# Side-chain swaps in a helical minibinder against the SMAP1 Arf-GAP domain

The surface covered by this binder, on the Arf-GAP domain of human stromal membrane-associated protein 1 (SMAP1), was built from strands, helices and loops. It presented a tryptophan, an isoleucine and a leucine among arginines, aspartates and other polar residues. Every structure and binding effect described here was computed, and none was measured.

Target sequence: QLILSKLLREEDNKYCADCEAKGPRWASWNIGVFICIRCAGIHRNLGVHISRVKSVNLDQWTAEQIQCMQDMGNTKARLLYEANLPENFRRPQTDQAVEFFIRDKYEKKKYYDKNAIAI

Starting binder, 70 residues: PSPREREHAELRRRLPAFVAEIRRDIREAQRALAAGTLSRREKRGTRREIRYLHEEIREHTIRFMEAMAQ

Computed backbone of the complex, before any changes:
């Protein structure tokens, strides 16, 4: 838990990986991102084969799960999963627009570039 | 103490401070609404934020109660 608290103090982890809401309190540990409660709910609806959601503060974390967060984080995840955003992209703000964006981003991998820096 | 008892004790220490943090964020957002400086779009976003902050308290309290029941 102390390691996760330190990770949340890094600048890009202070904002939800998907909608940029301040102070994310949830995480998708297999993707390696910190997310807000709205986006966490959407991630759960994607299914555990895509996203595995935990509360940073109240769920139990294995060493493997913590390592996944240390290895990725919001900065690297954005480089990987948002590599091919359109030129005039605007971060979605409404619930429905955020849901479509998250499905495009992680379920369809519409903006994904496996050759981006992910380490 | 057992691993379960240690987990329960840790959660009992952490939850009040955690909820207090969220309540401060709610008060800040409420003050921004009251100040009368926000556009119509910004007001909608701030009300949405407050709704989700209340949901944060509810969901984390539920997970706490579930963990204590284990």
């Amino acid at each position: 838990q102390l390691i996760l608290s330190k990770l949340l103090r890094e600048e890009d982890n202070k904002y939800c990986a998907d909608c940029e809401a301040k102070g994310p309190r949830w995480a998708s540990w297999n993707i390696g991102v910190f997310i807000c409660i709205r986006c966490a709910g959407i991630h759960r609806n994607l299914g555990v084969h895509i996203s595995r959601v935990k509360s940073v503060n109240l769920d139990q974390w294995t060493a493997e799960q913590i390592q996944c967060m240390q290895d990725m984080g919001n900065t690297k995840a954005r480089l990987l999963y948002e590599a091919n955003l359109p030129e005039n992209f605007r971060r979605p703000q409404t619930d429905q627009a955020v849901e479509f964006f998250i499905r495009d981003k992680y379920e369809k991998k519409k903006y994904y570039d496996k050759n981006a820096i992910a380490i | 103490p057992s691993p379960r008892e240690r987990e329960h004790a840790e959660l009992r220490r952490r939850l009040p401070a955690f909820v207090a943090e969220i309540r401060r964020d709610i008060r800040e957002a409420q003050r921004a609404l009251a100040a009368g400086t926000l556009s119509r779009r910004e007001k909608r976003g701030t009300r949405r934020e407050i709704r989700y902050l209340h949901e944060e308290i509810r969901e984390h309290t539920i997970r706490f109660m579930e963990a204590m029941a284990q």

In the starting model, the binder's first helix lay across target R25 and the loop from N57 to Q60. Its second helix ran from target D95 and R38, past I37 and W26, to that same loop. Each design was made from the best one so far, the incumbent, and compared with it.

## E7R, E59M and A67L

Binder E7, on the first helix, hydrogen-bonded to target Q60. On the second helix, E59 rested against target W26 and I37, while A67 had no lasting partner. With all three swapped, the design was predicted to bind far better and became the incumbent.

R7 kept the bond to Q60, M59 covered W26 and I37, and L67 reached target L58. Methionine probably suited that nonpolar surface better than a carboxylate, and leucine extended the hydrophobic contact, but no single swap could be credited.

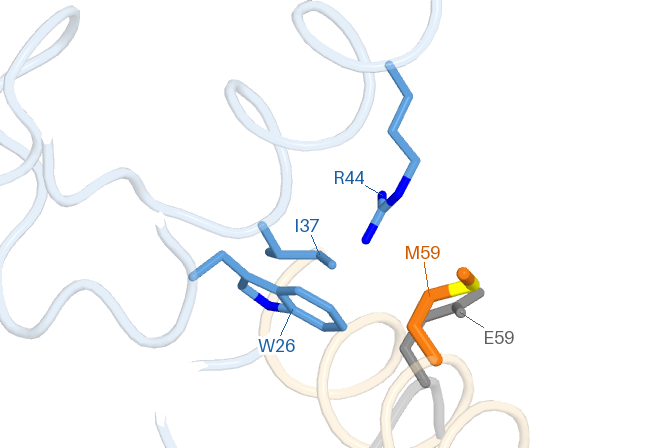
Binder swap E59M beside target W26, I37 and R44, with the old side chain gray, the new one orange and target residues blue. These views use one predicted model apiece and draw its polar contacts as dashes; a bond that most other predictions lack is treated as absent in the text.

## I22Y and R48L

Binder I22 leaned on target R25 from the first helix, and R48, on the second, only grazed target Q93. Swapping them for tyrosine and leucine was predicted to be severely damaging.

Y22 hardly reached R25, and L48 found no partner. The salt bridge from binder D25 to R25 also disappeared, as did the contact between binder Y52 and target I37. The larger ring may have fitted poorly beside the arginine, though R48L could have contributed.

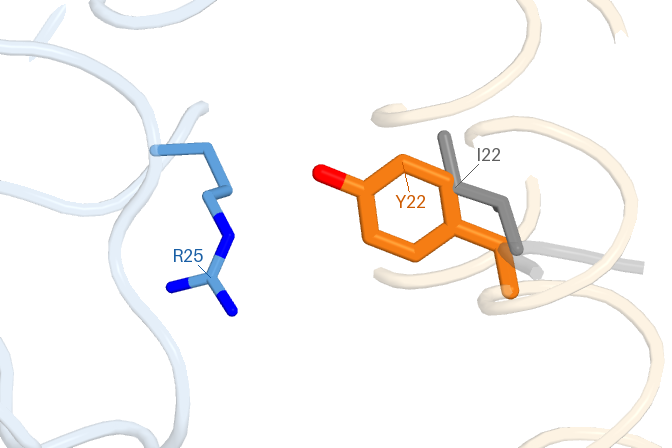
Binder swap I22Y next to target R25.

## E55L

Binder E55, on the second helix, lay against target I37. Leucine in its place was predicted to be tolerated, with no real gain, so the incumbent stayed.

L55 still touched I37, but neighbouring binder E56 lost its salt bridge to target R25. Any benefit from pairing two aliphatic side chains may have been offset by that loss.

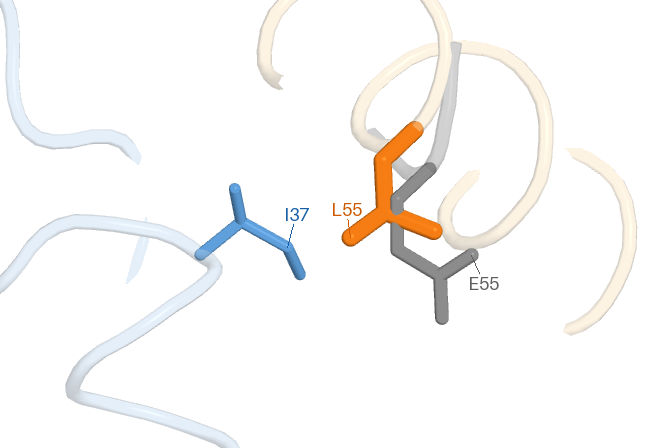
Binder swap E55L alongside target I37.

## R14S and H60L

On the first helix, binder R14 hydrogen-bonded to the backbone of target N57. On the second, H60 sat among target R25, W26 and L58 and hydrogen-bonded to S55. The double swap was predicted to bind worse and was dropped.

S14 made no lasting contact, while L60 retained W26 and L58 but gave up R25 and S55. Serine is short and leucine has no polar group, so lost polar contacts were a plausible cause, although the cost could not be assigned to either site.

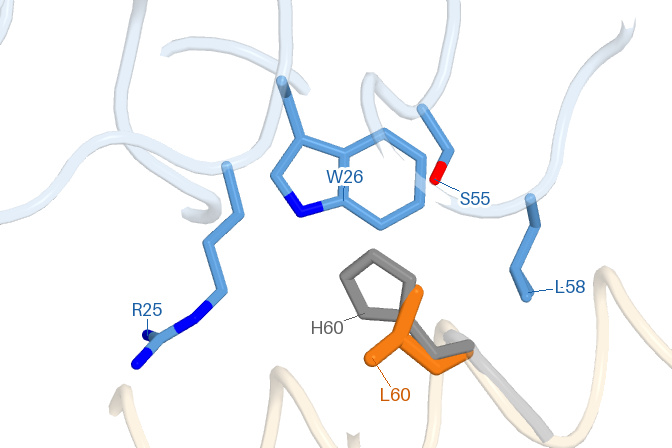
Binder swap H60L among target R25, W26, S55 and L58.

## R14T, Y52M and L67V

Binder R14, the partner of target N57, changed here along with two second-helix residues. Y52 lay over target I37 and R38 and hydrogen-bonded to D95, and L67 touched target L58. This design was predicted to bind much worse.

T14 lost N57, M52 settled against target C36 and I37 with no bond to D95, and the shorter V67 only brushed L58. Contacts thinned at all three sites, and any or all of them could have mattered.

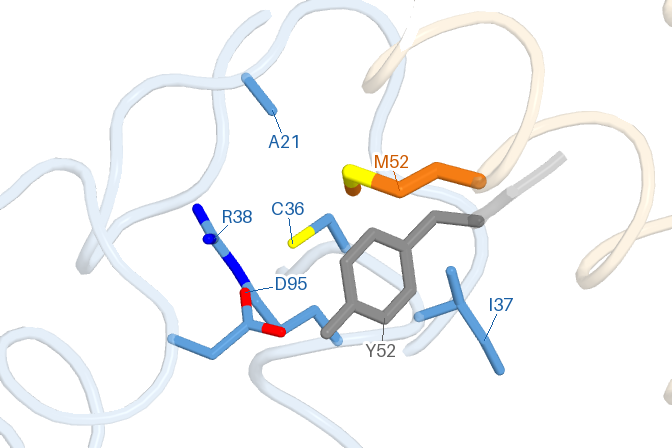
Binder swap Y52M with target A21, C36, I37, R38 and D95.

## I22E

Binder I22, resting on target R25, was next swapped alone for glutamate. The predicted effect was very damaging.

E22 stayed against R25 and even formed a salt bridge with it, but binder Y52 lost its hold on target I37, R38 and D95. As Y52 had also slipped from I37 in the I22Y design, the isoleucine probably helped seat the two helices, a job that an added charge pair could not do.

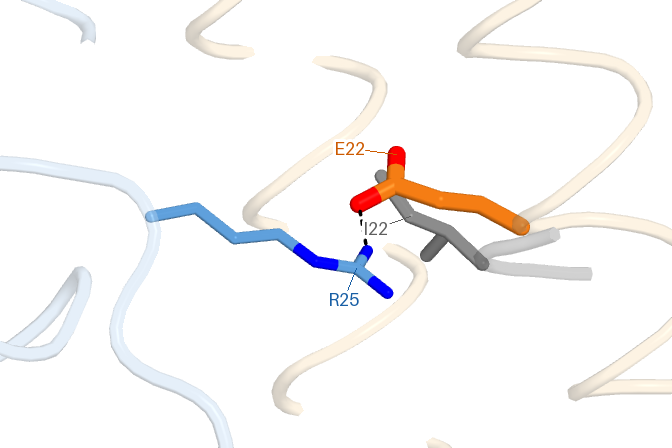
Binder swap I22E beside target R25.

## D25W, M59Q and L67V

Binder D25, on the first helix, formed a salt bridge with target R25, while M59 covered target W26 and I37 and L67 met target L58. Predicted binding was far worse with the three replaced.

W25 lay against R25 but offered no countercharge, Q59 put a polar amide on W26 and I37, and V67 again scarcely reached L58. Each looked like a poorer match for its partner, though their effects could not be separated.

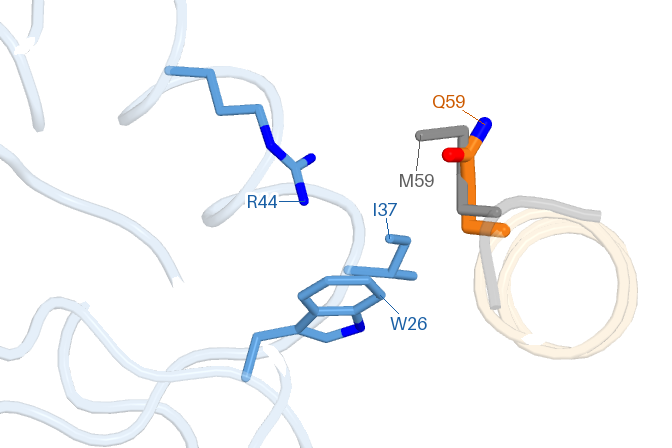
Binder swap M59Q near target W26, I37 and R44.

## E56I

From the middle of the second helix, binder E56 paired with target R25, hydrogen-bonded to W26 and touched I37. Isoleucine here was predicted to be highly damaging.

The binder could no longer be placed reliably on the target, so there were no new contacts to interpret. Isoleucine's side chain can form neither a salt bridge nor a hydrogen bond, which suggested that the carboxylate had been an anchor.

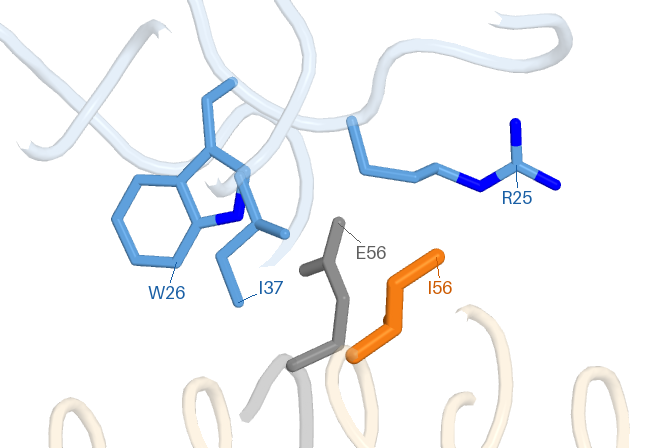
Binder swap E56I with target R25, W26 and I37.

## L11D

Binder L11, on the first helix, made a leucine-to-leucine contact with target L58. The aspartate design was predicted to bind far worse.

D11 did not engage the target, and binder R7 no longer lay against target Q60. A short, charged side chain is costly to remove from water and was probably unable to cover L58.

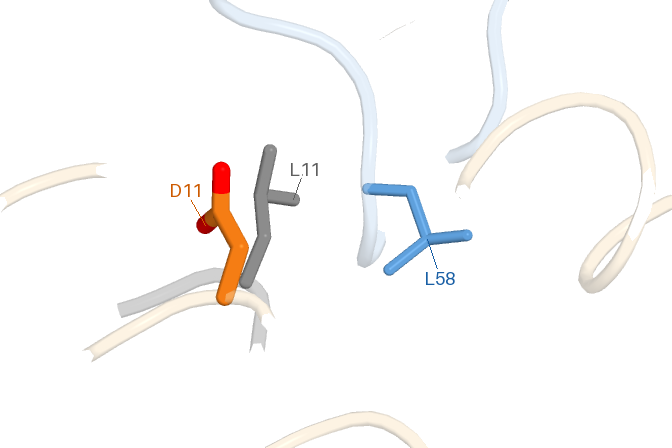
Binder swap L11D opposite target L58.

## R48Y and R51S

On the second helix, binder R48 skimmed target Q93 and R51 formed a salt bridge with target D95. Tyrosine and serine at these sites left predicted binding about the same, and neither was kept.

S51 let go of D95, while Y48 hydrogen-bonded to target R38 and D95. The new bonds may have compensated, or the salt bridge may have been worth little to begin with.

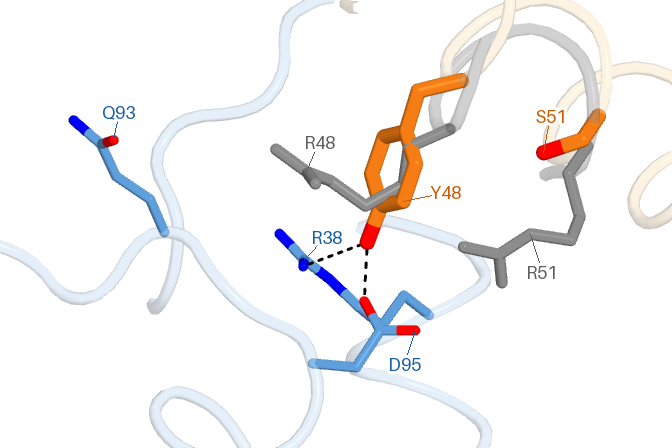
Binder swaps R48Y and R51S near target R38, Q93 and D95.

## Y52E and L67I

Binder Y52 spanned target I37, R38 and D95, and L67 rested on target L58. This pair of swaps was predicted to be tolerated, without displacing the incumbent.

E52 kept I37 and formed a salt bridge with R38. It also came close to the like charge of D95, which binder R48 now paired with. I67 held on to L58, unlike the earlier valine. The rearranged charges plausibly stood in for the tyrosine's contacts, something methionine could not have offered.

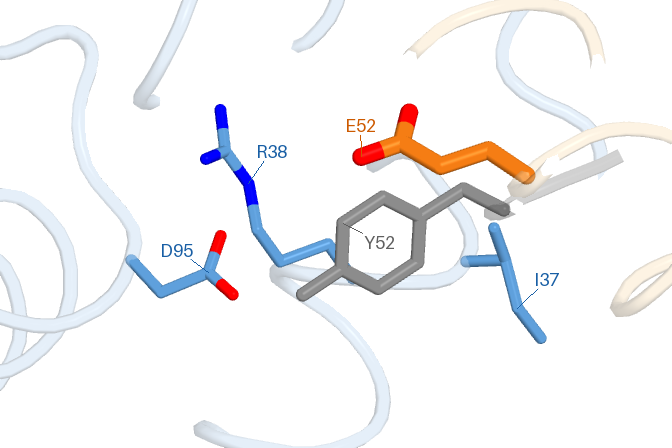
Binder swap Y52E among target I37, R38 and D95.

## E56D

Binder E56, the partner of target R25, W26 and I37, was shortened by one methylene. The swap was predicted to be advantageous, and this design became the incumbent.

D56 preserved the salt bridge to R25, the hydrogen bond to W26 and the contact with I37. No new contact explained the gain. Aspartate may have held the same charged group in place with less flexibility to lose on binding.

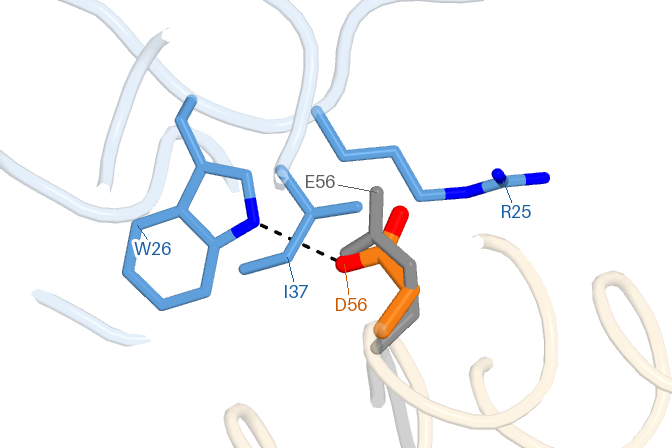
Binder swap E56D beside target R25, W26 and I37.

## H60I

In the new incumbent, binder H60 touched target W26 and L58 and hydrogen-bonded to S55. With isoleucine there, the design was predicted to bind about as well, and histidine stayed.

I60 touched only L58, and binder R14 lost its bond to target N57. Meanwhile binder F18 and R63 closed on L58, and E21 paired with target R25, perhaps making up the difference. The bonds to S55 and N57 were thus dispensable in this background, so their loss may not fully explain the earlier R14S and H60L result.

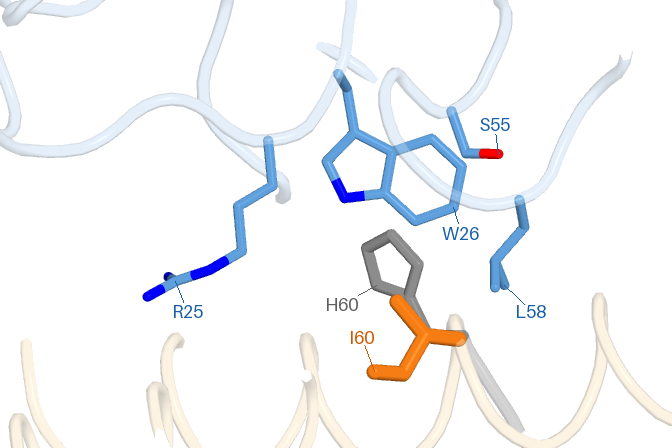
Binder swap H60I with target R25, W26, S55 and L58.

## F18V and K43A

Binder F18, on the first helix, lay against target R25 and N57, whereas K43, on the second, had no regular contact with the target. The design carrying both swaps was predicted to bind better and took over as incumbent.

V18 touched only N57, and A43 remained off the interface. Binder E21 gained a salt bridge to R25, R14 reached target Q1, and L67 met target D59. Removing the ring may have let R25 settle toward E21. Alanine also favors helices, so either swap could have helped.

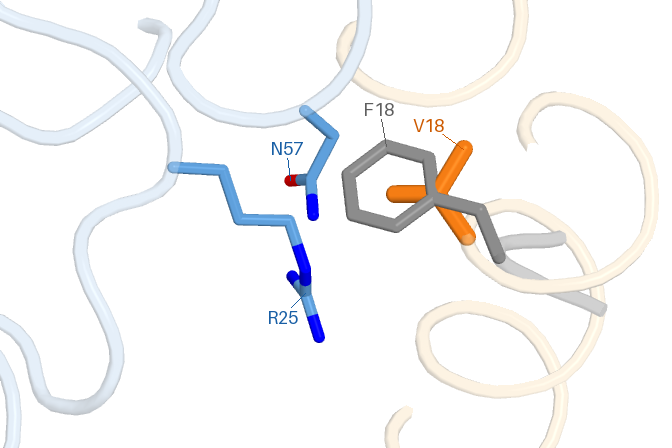
Binder swap F18V near target R25 and N57.

## R40E, R41E and R48Q

Of these second-helix arginines, binder R40 and R41 had no stable target partner, and R48 sat near the like charge of target R38. Replacing all three was predicted to be tolerated but no better, leaving the incumbent in place.

The glutamates stayed clear of the target, and Q48 just brushed target R38, Q93 and D95. Binder R51 lost its salt bridge to D95, and M59 slipped off target W26. These losses may have cancelled any relief from repulsion and a new hydrogen bond from binder R14 to target Q1.

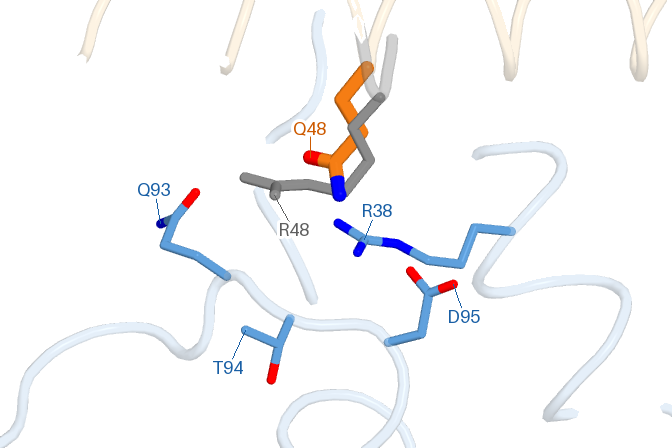
Binder swap R48Q by target R38, Q93, T94 and D95.

## E7R, F18V, K43A, E56D, E59M and A67L together

The best design overall carried these six swaps. It was predicted to bind far better than the start, and its interface was modelled with confidence.

Final binder: PSPRERRHAELRRRLPAVVAEIRRDIREAQRALAAGTLSRREARGTRREIRYLHEDIRMHTIRFMELMAQ

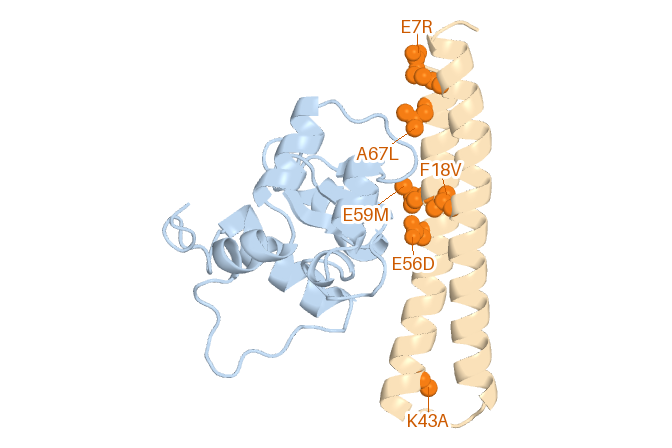
The final complex, with the target pale blue, the binder pale orange and side chains that differ from the start as orange spheres.

## What this target wants from a binder

The predictions favored a carboxylate at binder position 56, preferably aspartate, to engage target R25 and W26. Binder E21 and D25 supplied further negative charge around R25, with isoleucine preferred at 22. Nonpolar side chains covered the hydrophobic patch: leucines at 11 and 67 on target L58, methionine at 59 on target W26 and I37, and a small valine nearby at 18. Support for the choices at 18, 25, 59 and 67 came only from combined swaps.

The region around target R38 and D95 was more permissive. Binder 52 could be tyrosine or, in one combination, glutamate, and 48 and 51 also accepted replacements. Elsewhere, leucine at 55 and isoleucine at 60 were tolerated without benefit.

The predictions argued most clearly against removing the binder's acid at 56 or introducing one at 11 or 22, even where it made a salt bridge. Large aromatics at 22 or 25, valine at 67 and short polar residues at 14 appeared only in designs predicted to bind worse, though always alongside other swaps.